Tuning a minibinder against the copper chaperone PCu(A)C

The starting design is a 63-residue minibinder that meets its target, the copper chaperone PCu(A)C from Gammaproteobacteria, mainly in two ways. Its second strand pairs with a target strand through backbone hydrogen bonds, and its third helix lies across the neighbouring surface. Every structure and outcome described here is computed, and none has been measured.

The target sequence: MKLKQMRLLLLSVVFFLSSCSNSNDSQIMITDINIIQPLPGKSISAGYFTLTNNTESLIEITKITSPDFESIQIHDSVLDEGIVKMQRIDSLQIKAKSRLVLENGGKHLMLIDKKNSSEMISLNFYEEEKLLISLKTNLTLRSK

The starting binder: MSKVVEELFELLKKNGKAKKGSDGEIEFEFSDEIQKKIKKLNKKQLKEFWQLFEQMMFDFLNQ

This is the structural model for those sequences.
């Protein structure tokens, strides 16, 4: 009886440690990704997502690529006193232990000239030449 | 897309003004009428409007 209880406690501790070890590694995450299909007769998709930086360092996304698009640009929109300013920006900066939200009326992606008919797309996010995140997602279809 | 957003987008194309800034940015001025209509949009309609507008403004940047 005592030995079984001690073995159960040891198994419980080992399982807990294993769970912690297995769960510790998504330090940079993209969530809520939404890539909108082009307007009728156009070839441009808009992209939105949340990037979470759980590291202790500033992260700078300087390049986003896809085999499915000719190019991807990062843009920023600001509305002030009835004037919208929209410009291409060179990077996304995400402070240590923080989030950056790409959303409508703010920072967003423009994905230019899709190369194929697949609804599944691949995205690769770089800091300089270092690949940080690679992911796949479906285009979001425009509601009728 | 909601009819309200479609109508607002058509009004924007008719009455909006765009110009290119010195830093390569595009500025787009909303008329007072457009601004009032934007303020009446609910969350979903506002999202739809911004998606359309951002995709449209990209065409201006690349003409």
């Amino acid at each position: 009886m005592k030995l079984k209880q001690m073995r159960l406690l040891l198994l419980s501790v080992v399982f807990f440690l294993s769970s912690c070890s297995n769960s510790n590694d998504s330090q940079i995450m993209i969530t809520d990704i939404n890539i909108i299909q082009p307007l009728p007769g156009k070839s441009i998709s808009a992209g939105y997502f949340t990037l979470t930086n759980n590291t202790e360092s500033l992260i700078e996304i300087t390049k986003i690529t896809s085999p499915d698009f000719e190019s991807i640009q990062i843009h920023d929109s600001v509305l002030d006193e009835g004037i919208v300013k929209m410009q291409r920006i060179d990077s996304l900066q995400i402070k240590a232990k923080s989030r950056l939200v790409l959303e409508n009326g703010g920072k967003h992606l423009m994905l230019i000239d899709k190369k194929n008919s697949s609804e599944m797309i691949s995205l690769n996010f770089y800091e300089e030449e270092k690949l940080l995140i690679s992911l796949k997602t479906n285009l979001t279809l425009r509601s009728k | 897309m909601s009819k309200v957003v479609e109508e607002l987008f058509e009004l924007l194309k008719k009455n909006g003004k765009a110009k290119k800034g010195s830093d390569g940015e595009i500025e787009f001025e909303f008329s007072d009428e457009i601004q009032k209509k934007i303020k009446k949009l609910n969350k979903k309609q506002l999202k739809e409007f911004w998606q359309l507008f951002e995709q449209m403004m990209f065409d201006f940047l690349n003409q």

Binder residues E25 to F30 run alongside target residues G82 to Q87. The third helix stretches from binder K47, beside target N104, to binder D59, beside target K42. Each mutant carries one or more swaps in the binder and is compared with the current lead, the best design up to that point.

What does W50H do in the third helix? It brings a predicted loss. The tryptophan lies against target L79, V84, N104 and G105, bridging a strand and a loop. The mutant cannot be placed reliably, so its contacts are unknown, but a smaller, more polar histidine plausibly covers that patch less well.

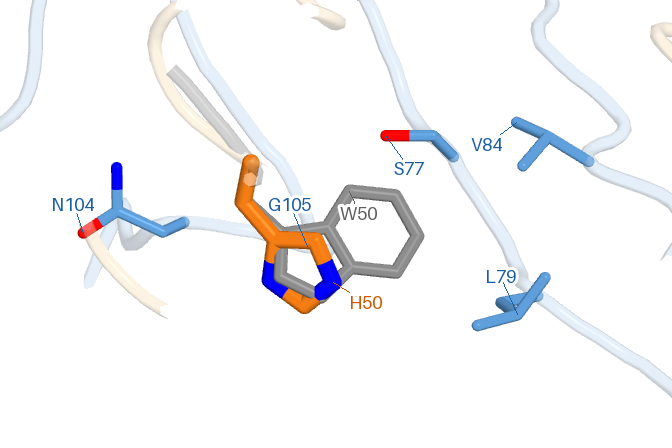
W50H, with the old side chain in gray, the new one in orange, and target S77, L79, V84, N104 and G105 in blue. The close-ups each come from a single predicted structure, whose polar contacts are dashed; the discussion ignores those that don't recur across predictions.

How about I26M in the second strand with F58Y in the third helix? The prediction hardly moves, and the starting design stays. Binder position 26 bonds to target M86 through its backbone, which methionine does too. The tyrosine keeps the phenylalanine's contacts with target I44, M110 and I112, though not H75.

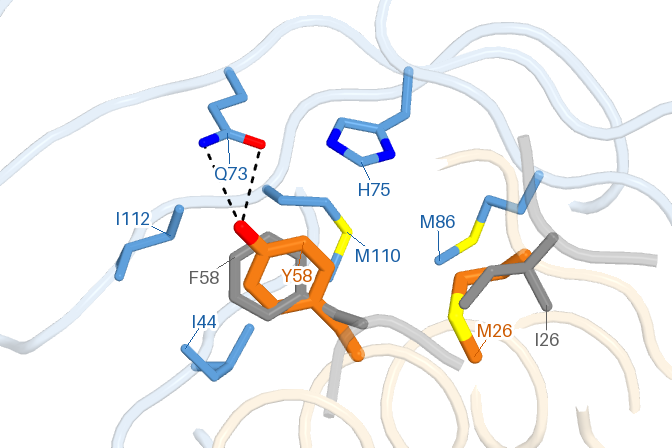
F58Y and I26M among target I44, H75, M86, M110 and I112.

Do M1S at the N-terminus and E25Q in the second strand matter? By the score, the pair makes no real difference. The serine forms a backbone hydrogen bond with target S143, which methionine only grazed, and the glutamine rests on target Q87 as glutamate did.

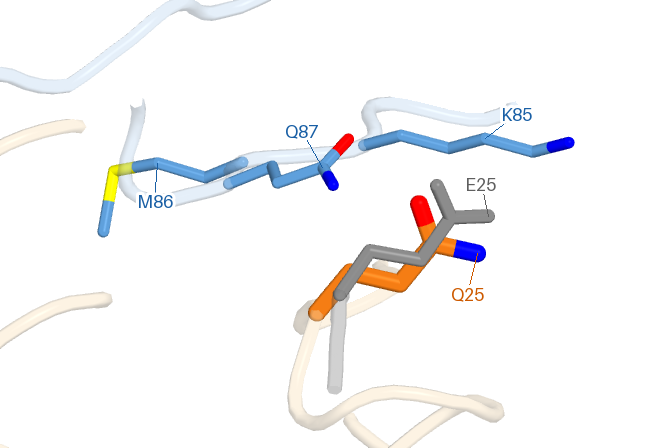
E25Q beside target K85, M86 and Q87.

What if F58Y comes with L52M, also in the third helix? The result is level with the current lead. Methionine takes over leucine's contact with target L39. This time the tyrosine hydrogen-bonds to target Q73 and touches H75 and M110 while leaving I44 and I112, perhaps an even trade.

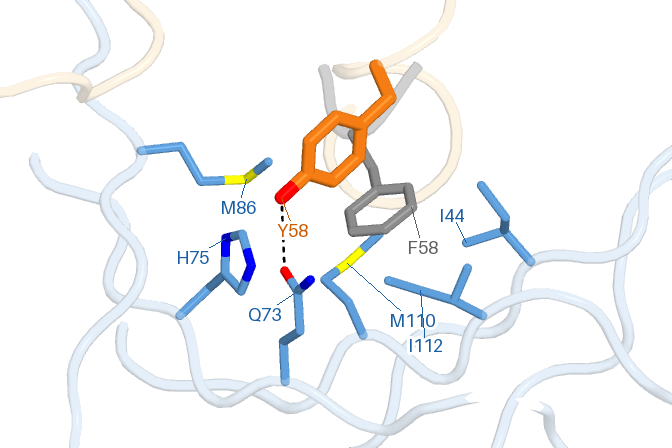
F58Y with target I44, Q73, H75, M110 and I112.

How does the strand swap E27D fare alongside K47L and W50L in the third helix? This mutant is inferior by the score. The original residues supply a salt bridge to target K85, a contact with target N104 and the tryptophan's broad packing. No dependable bound arrangement emerges for their replacements, and the blame cannot be divided among them.

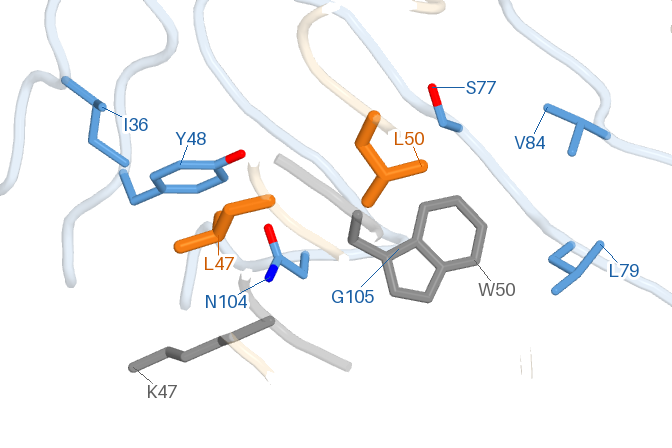
W50L and K47L near target L79, V84, N104 and G105.

What comes of combining E27Q, Q35R in the second helix and F53Y in the third? A large predicted loss follows. In the current lead these positions meet target K85, G82 and V84, respectively. Removing a salt bridge or bringing a hydroxyl up to a valine could be costly, but the mutant's placement is too uncertain to tell.

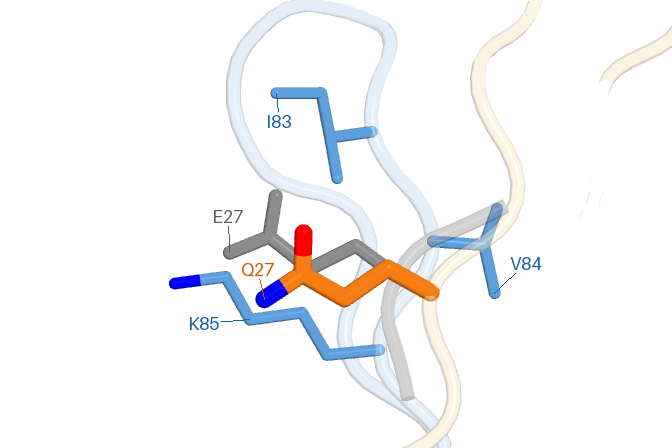
E27Q next to target I83, V84 and K85.

And K19T in the first strand with Q51T in the third helix? The pair gives a predicted gain and becomes the current lead. Binder position 19 has no lasting contact with the target in either form. Binder T51 keeps the packing against target I36 and Y48 and adds hydrogen bonds to Y48 and N104. Its short, hydroxyl-bearing side chain is the likelier cause, although neither swap is tested alone.

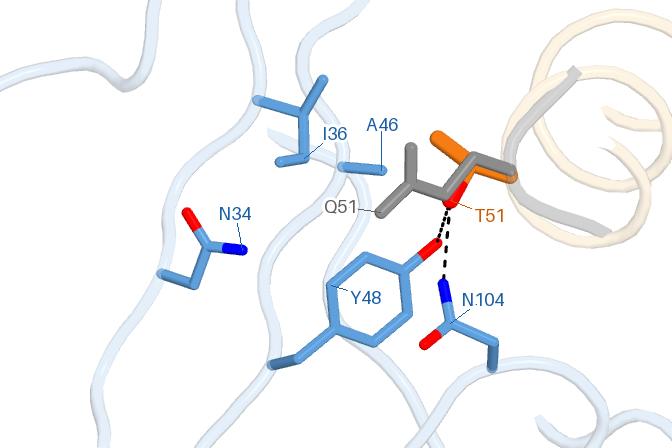
Q51T among target I36, A46, Y48 and N104.

What happens with E54F, midway along the third helix? By the score, it is inferior. Glutamate hydrogen-bonds to target Y48, S77 and the backbone of G105, whereas phenylalanine only leans on target S77, M86 and H108. Binder W50, T51 and Q55 also lose contacts, suggesting that the ring both leaves polar partners unsatisfied and unsettles its neighbours.

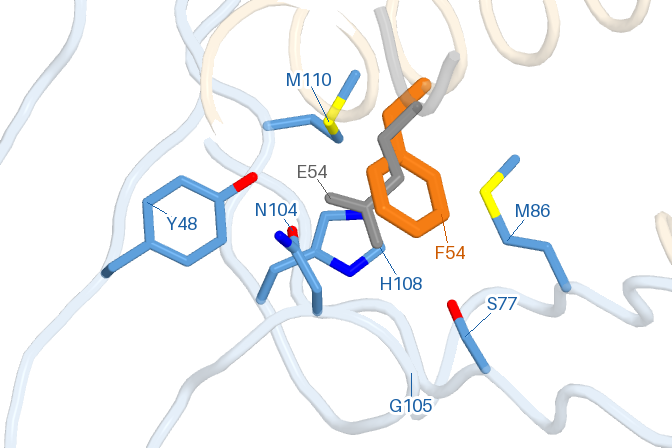
E54F with target Y48, S77, M86, G105 and H108.

Where do F30Y, in the loop after the second strand, Q35L and W50D take the design? They produce a large predicted loss. The first two preserve their contacts around target L79, G82 and V84. Aspartate, however, gives up the tryptophan's packing and merely brushes target N104, while binder E54 loses its bond to target S77. A short, charged group facing a hydrophobic patch is the main suspect.

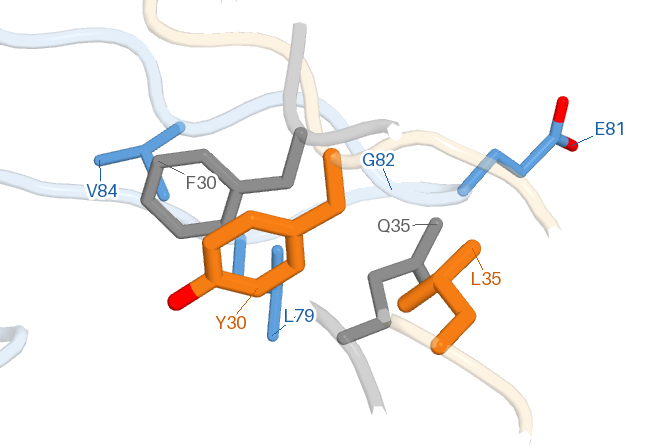
F30Y and Q35L beside target L79, E81, G82 and V84.

How does W50L perform when paired with E25T? The mutant is inferior to the current lead by the score. Threonine shifts the strand contact from target Q87 to K85. Leucine reaches only N104 of the tryptophan's target partners, and the bond from binder E54 to target S77 again disappears. Hydrophobic character without the ring's reach seems insufficient here.

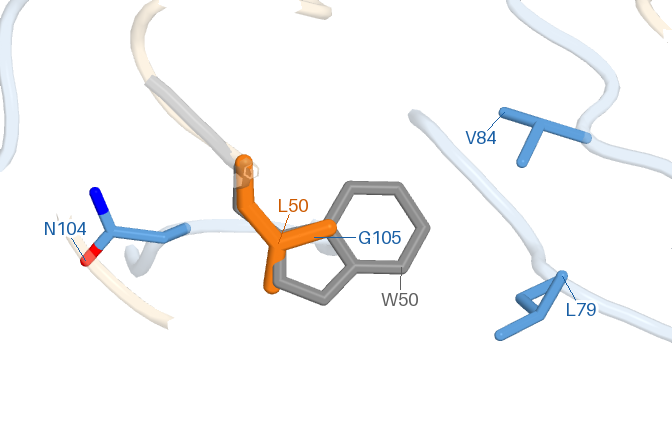
W50L facing target L79, V84, N104 and G105.

What about E54F, M57E and L61I, all in the third helix? The predicted loss is large. The swaps remove glutamate's hydrogen-bonding group at position 54 and alter both residues that rest on target M86, giving one a charge. That may compound the earlier trouble with E54F, but there is no trustworthy model of this complex to confirm it.

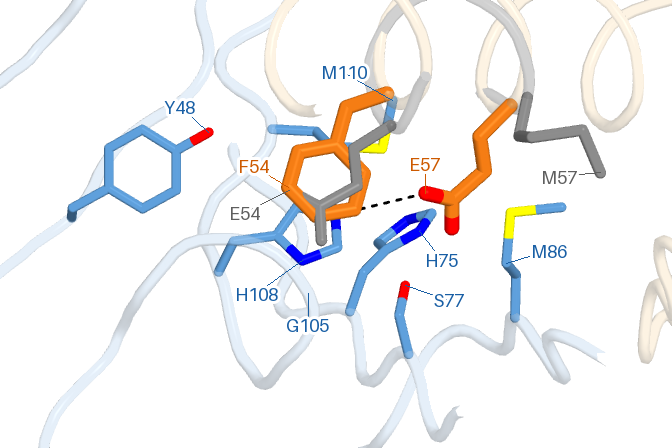
E54F and M57E near target Y48, S77, M86 and H108.

What is the effect of G24N and F30L, flanking the second strand, plus E59's introduction by D59E in the third helix? This mutant is superior by the score, and all three swaps carry forward. Binder N24 makes a backbone hydrogen bond with target R88 where glycine had no stable contact, and binder I26 now packs against target M86. Binder L30 lets go of target L79 but holds G82 and V84, while the longer E59 settles against target K42. Extended strand pairing is an attractive explanation, though the credit is not isolated.

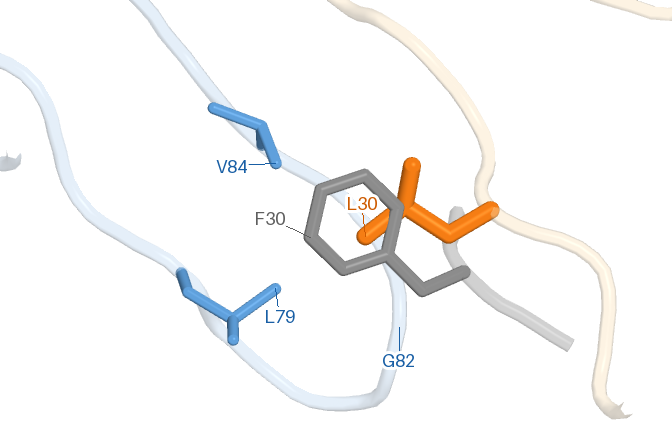
F30L with target L79, G82 and V84.

Does reversing a strand charge with E29K change anything? The prediction is essentially unchanged, so the swap is not kept. Glutamate only skims target G82, and lysine only skims G82 and I83, leaving either charge with little to do.

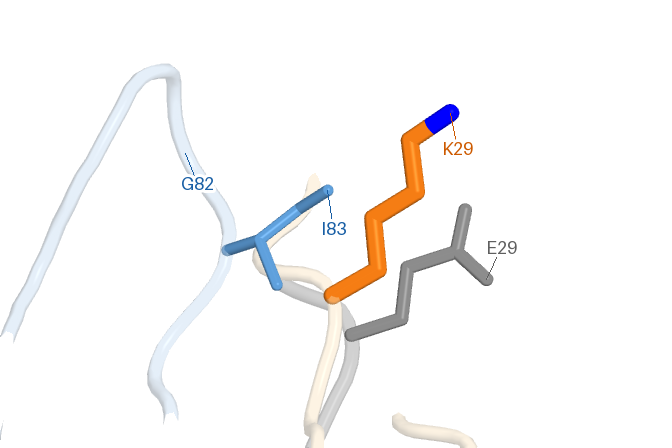
E29K alongside target G82 and I83.

What does F53M do on its own? It delivers a predicted gain and joins the current lead. Both side chains sit against target V84, and binder L52 actually loses its contact with target L39. A flexible methionine may fit more comfortably than a rigid ring, but the contacts do not explain the result.

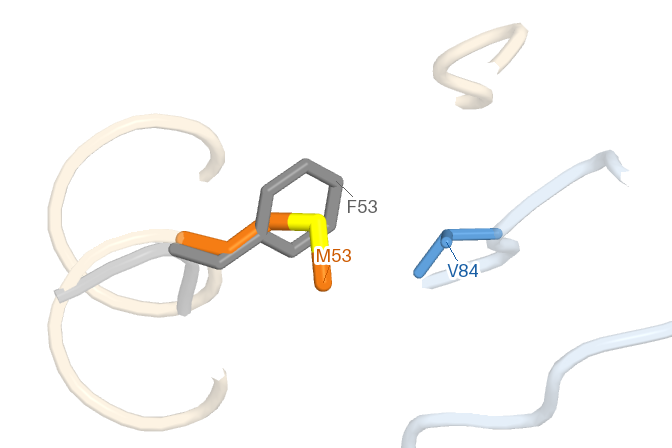
F53M next to target V84.

How do L30R, F58L and E59Q work together? They are far inferior by the score. Arginine stays with target G82 but abandons the hydrophobic contact with V84. Leucine no longer reaches target Q73 and H75, and glutamine keeps target K42 but loses I44. Other contacts go too, including binder I26 against target M86. This mutant alone cannot say which swap is responsible.

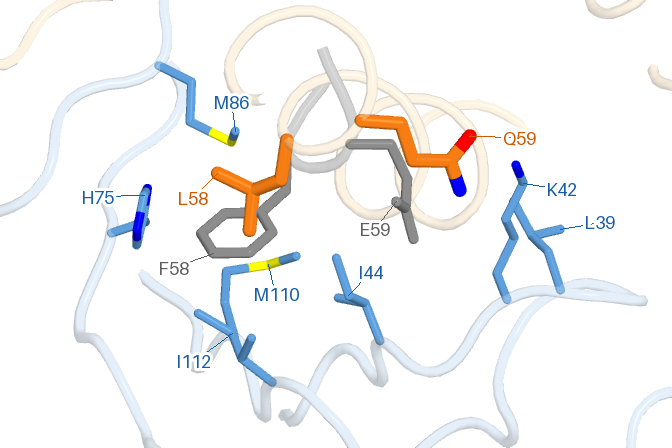
F58L and E59Q among target K42, I44, M86, M110 and I112.

What about E25I by itself? It ties with the current lead and is set aside. Isoleucine generally suits strands, but here it simply takes glutamate's place against target Q87, while binder I26 loses its packing with target M86.

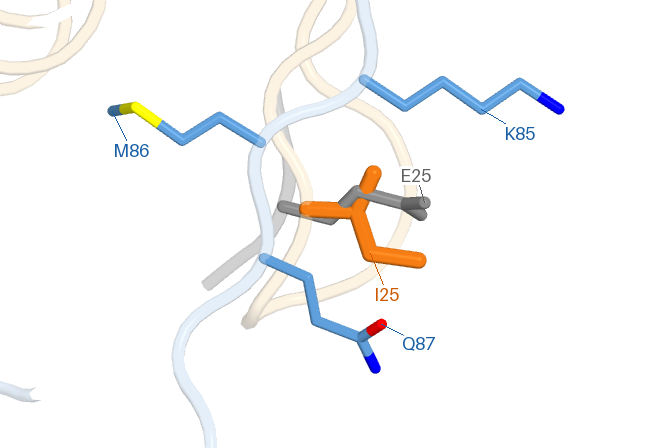
E25I beside target K85, M86 and Q87.

And E25I together with F58L? The outcome is a predicted gain, and both swaps enter the current lead. Binder I25 still meets target Q87. Leucine retains the hydrophobic target residues I44, M110 and I112 and sheds Q73, H75 and M86. Since E25I alone is neutral, F58L appears to make the difference, at least in this pairing, which points to L30R or E59Q in the earlier loss. The contacts offer no clear reason for the gain, as several vanish elsewhere, including the bond from binder T51 to target Y48.

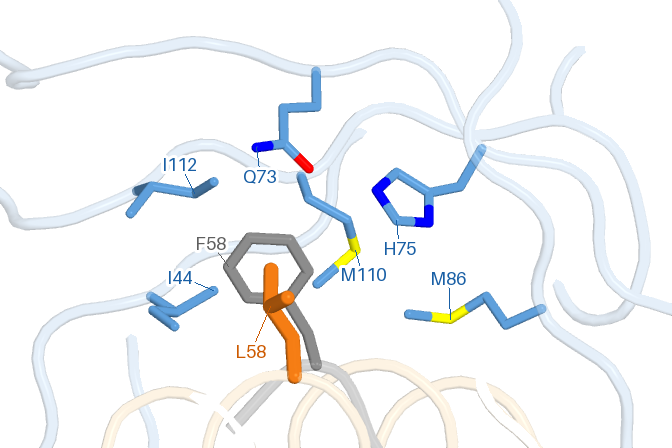
F58L with target I44, Q73, H75, M86, M110 and I112.

What follows from Q35M in the second helix and Q55E in the third? Together they bring a predicted loss. Methionine adds a contact with target L79. Binder Q55 hydrogen-bonds to target R142 and the backbone of Q37 and I44, and packs against L39 and A46, whereas glutamate makes only a salt bridge to R142. A carboxylate cannot donate hydrogen bonds as an amide can, which probably outweighs even a further salt bridge from binder E59 to target K42.

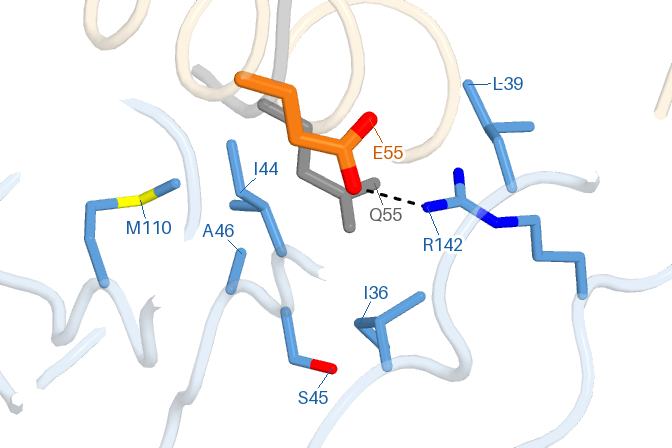
Q55E amid target L39, I44, A46 and R142.

Do M1L and E29Q shift the balance? The score finds little to choose between this mutant and the current lead, which stays. Leucine loses methionine's backbone bond to target S143, while glutamine gains a hydrogen bond to the backbone of target G82. These peripheral changes may cancel or simply count for little.

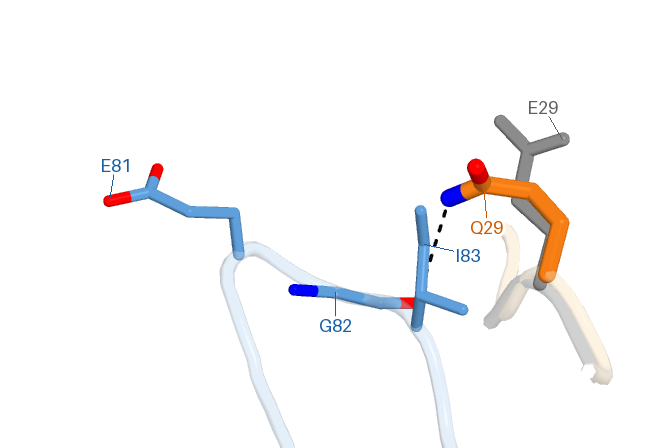
E29Q near target E81, G82 and I83.

The best design overall carries K19T, G24N, E25I, F30L, Q51T, F53M, F58L and D59E. It shows a large predicted gain over the start, and its interface is modelled with confidence.

Its sequence: MSKVVEELFELLKKNGKATKGSDNIIEFELSDEIQKKIKKLNKKQLKEFWTLMEQMMLEFLNQ

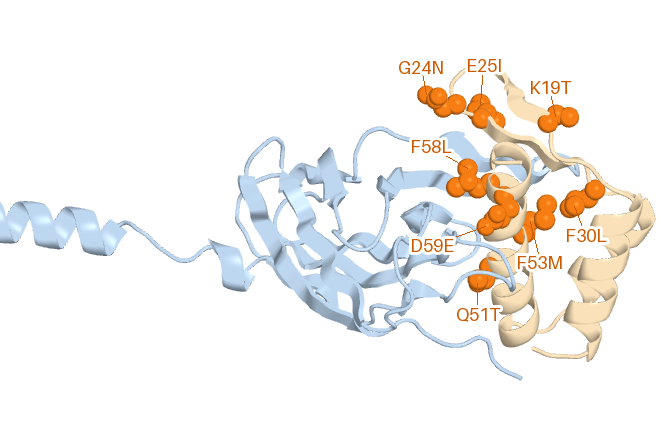
The final complex, with the target in pale blue, the binder in pale orange and the side chains that differ from the start as orange spheres.

The predictions favor a binder that pairs its backbone at positions 24, 26, 28 and 30 with target R88, M86, V84 and G82. Side chains at binder positions 25, 26 and 29 tolerate some variety. Position 30 appears best kept hydrophobic, and E27 is worth retaining, although its replacements appear only alongside other swaps.

On the binder's third helix, the predictions favor a broad tryptophan at 50 over target L79 and V84, a small polar threonine at 51 near target N104, methionine at 53 against target V84, and leucine at 58 against target I44, M110 and I112. Between them, glutamate at 54 accepts hydrogen bonds around target Y48 and S77, and glutamine at 55 reaches the target backbone. They argue against shrinking position 50 or putting a hydrophobic ring at 54 and, less directly, against new charges at 30, 35, 55 and 57.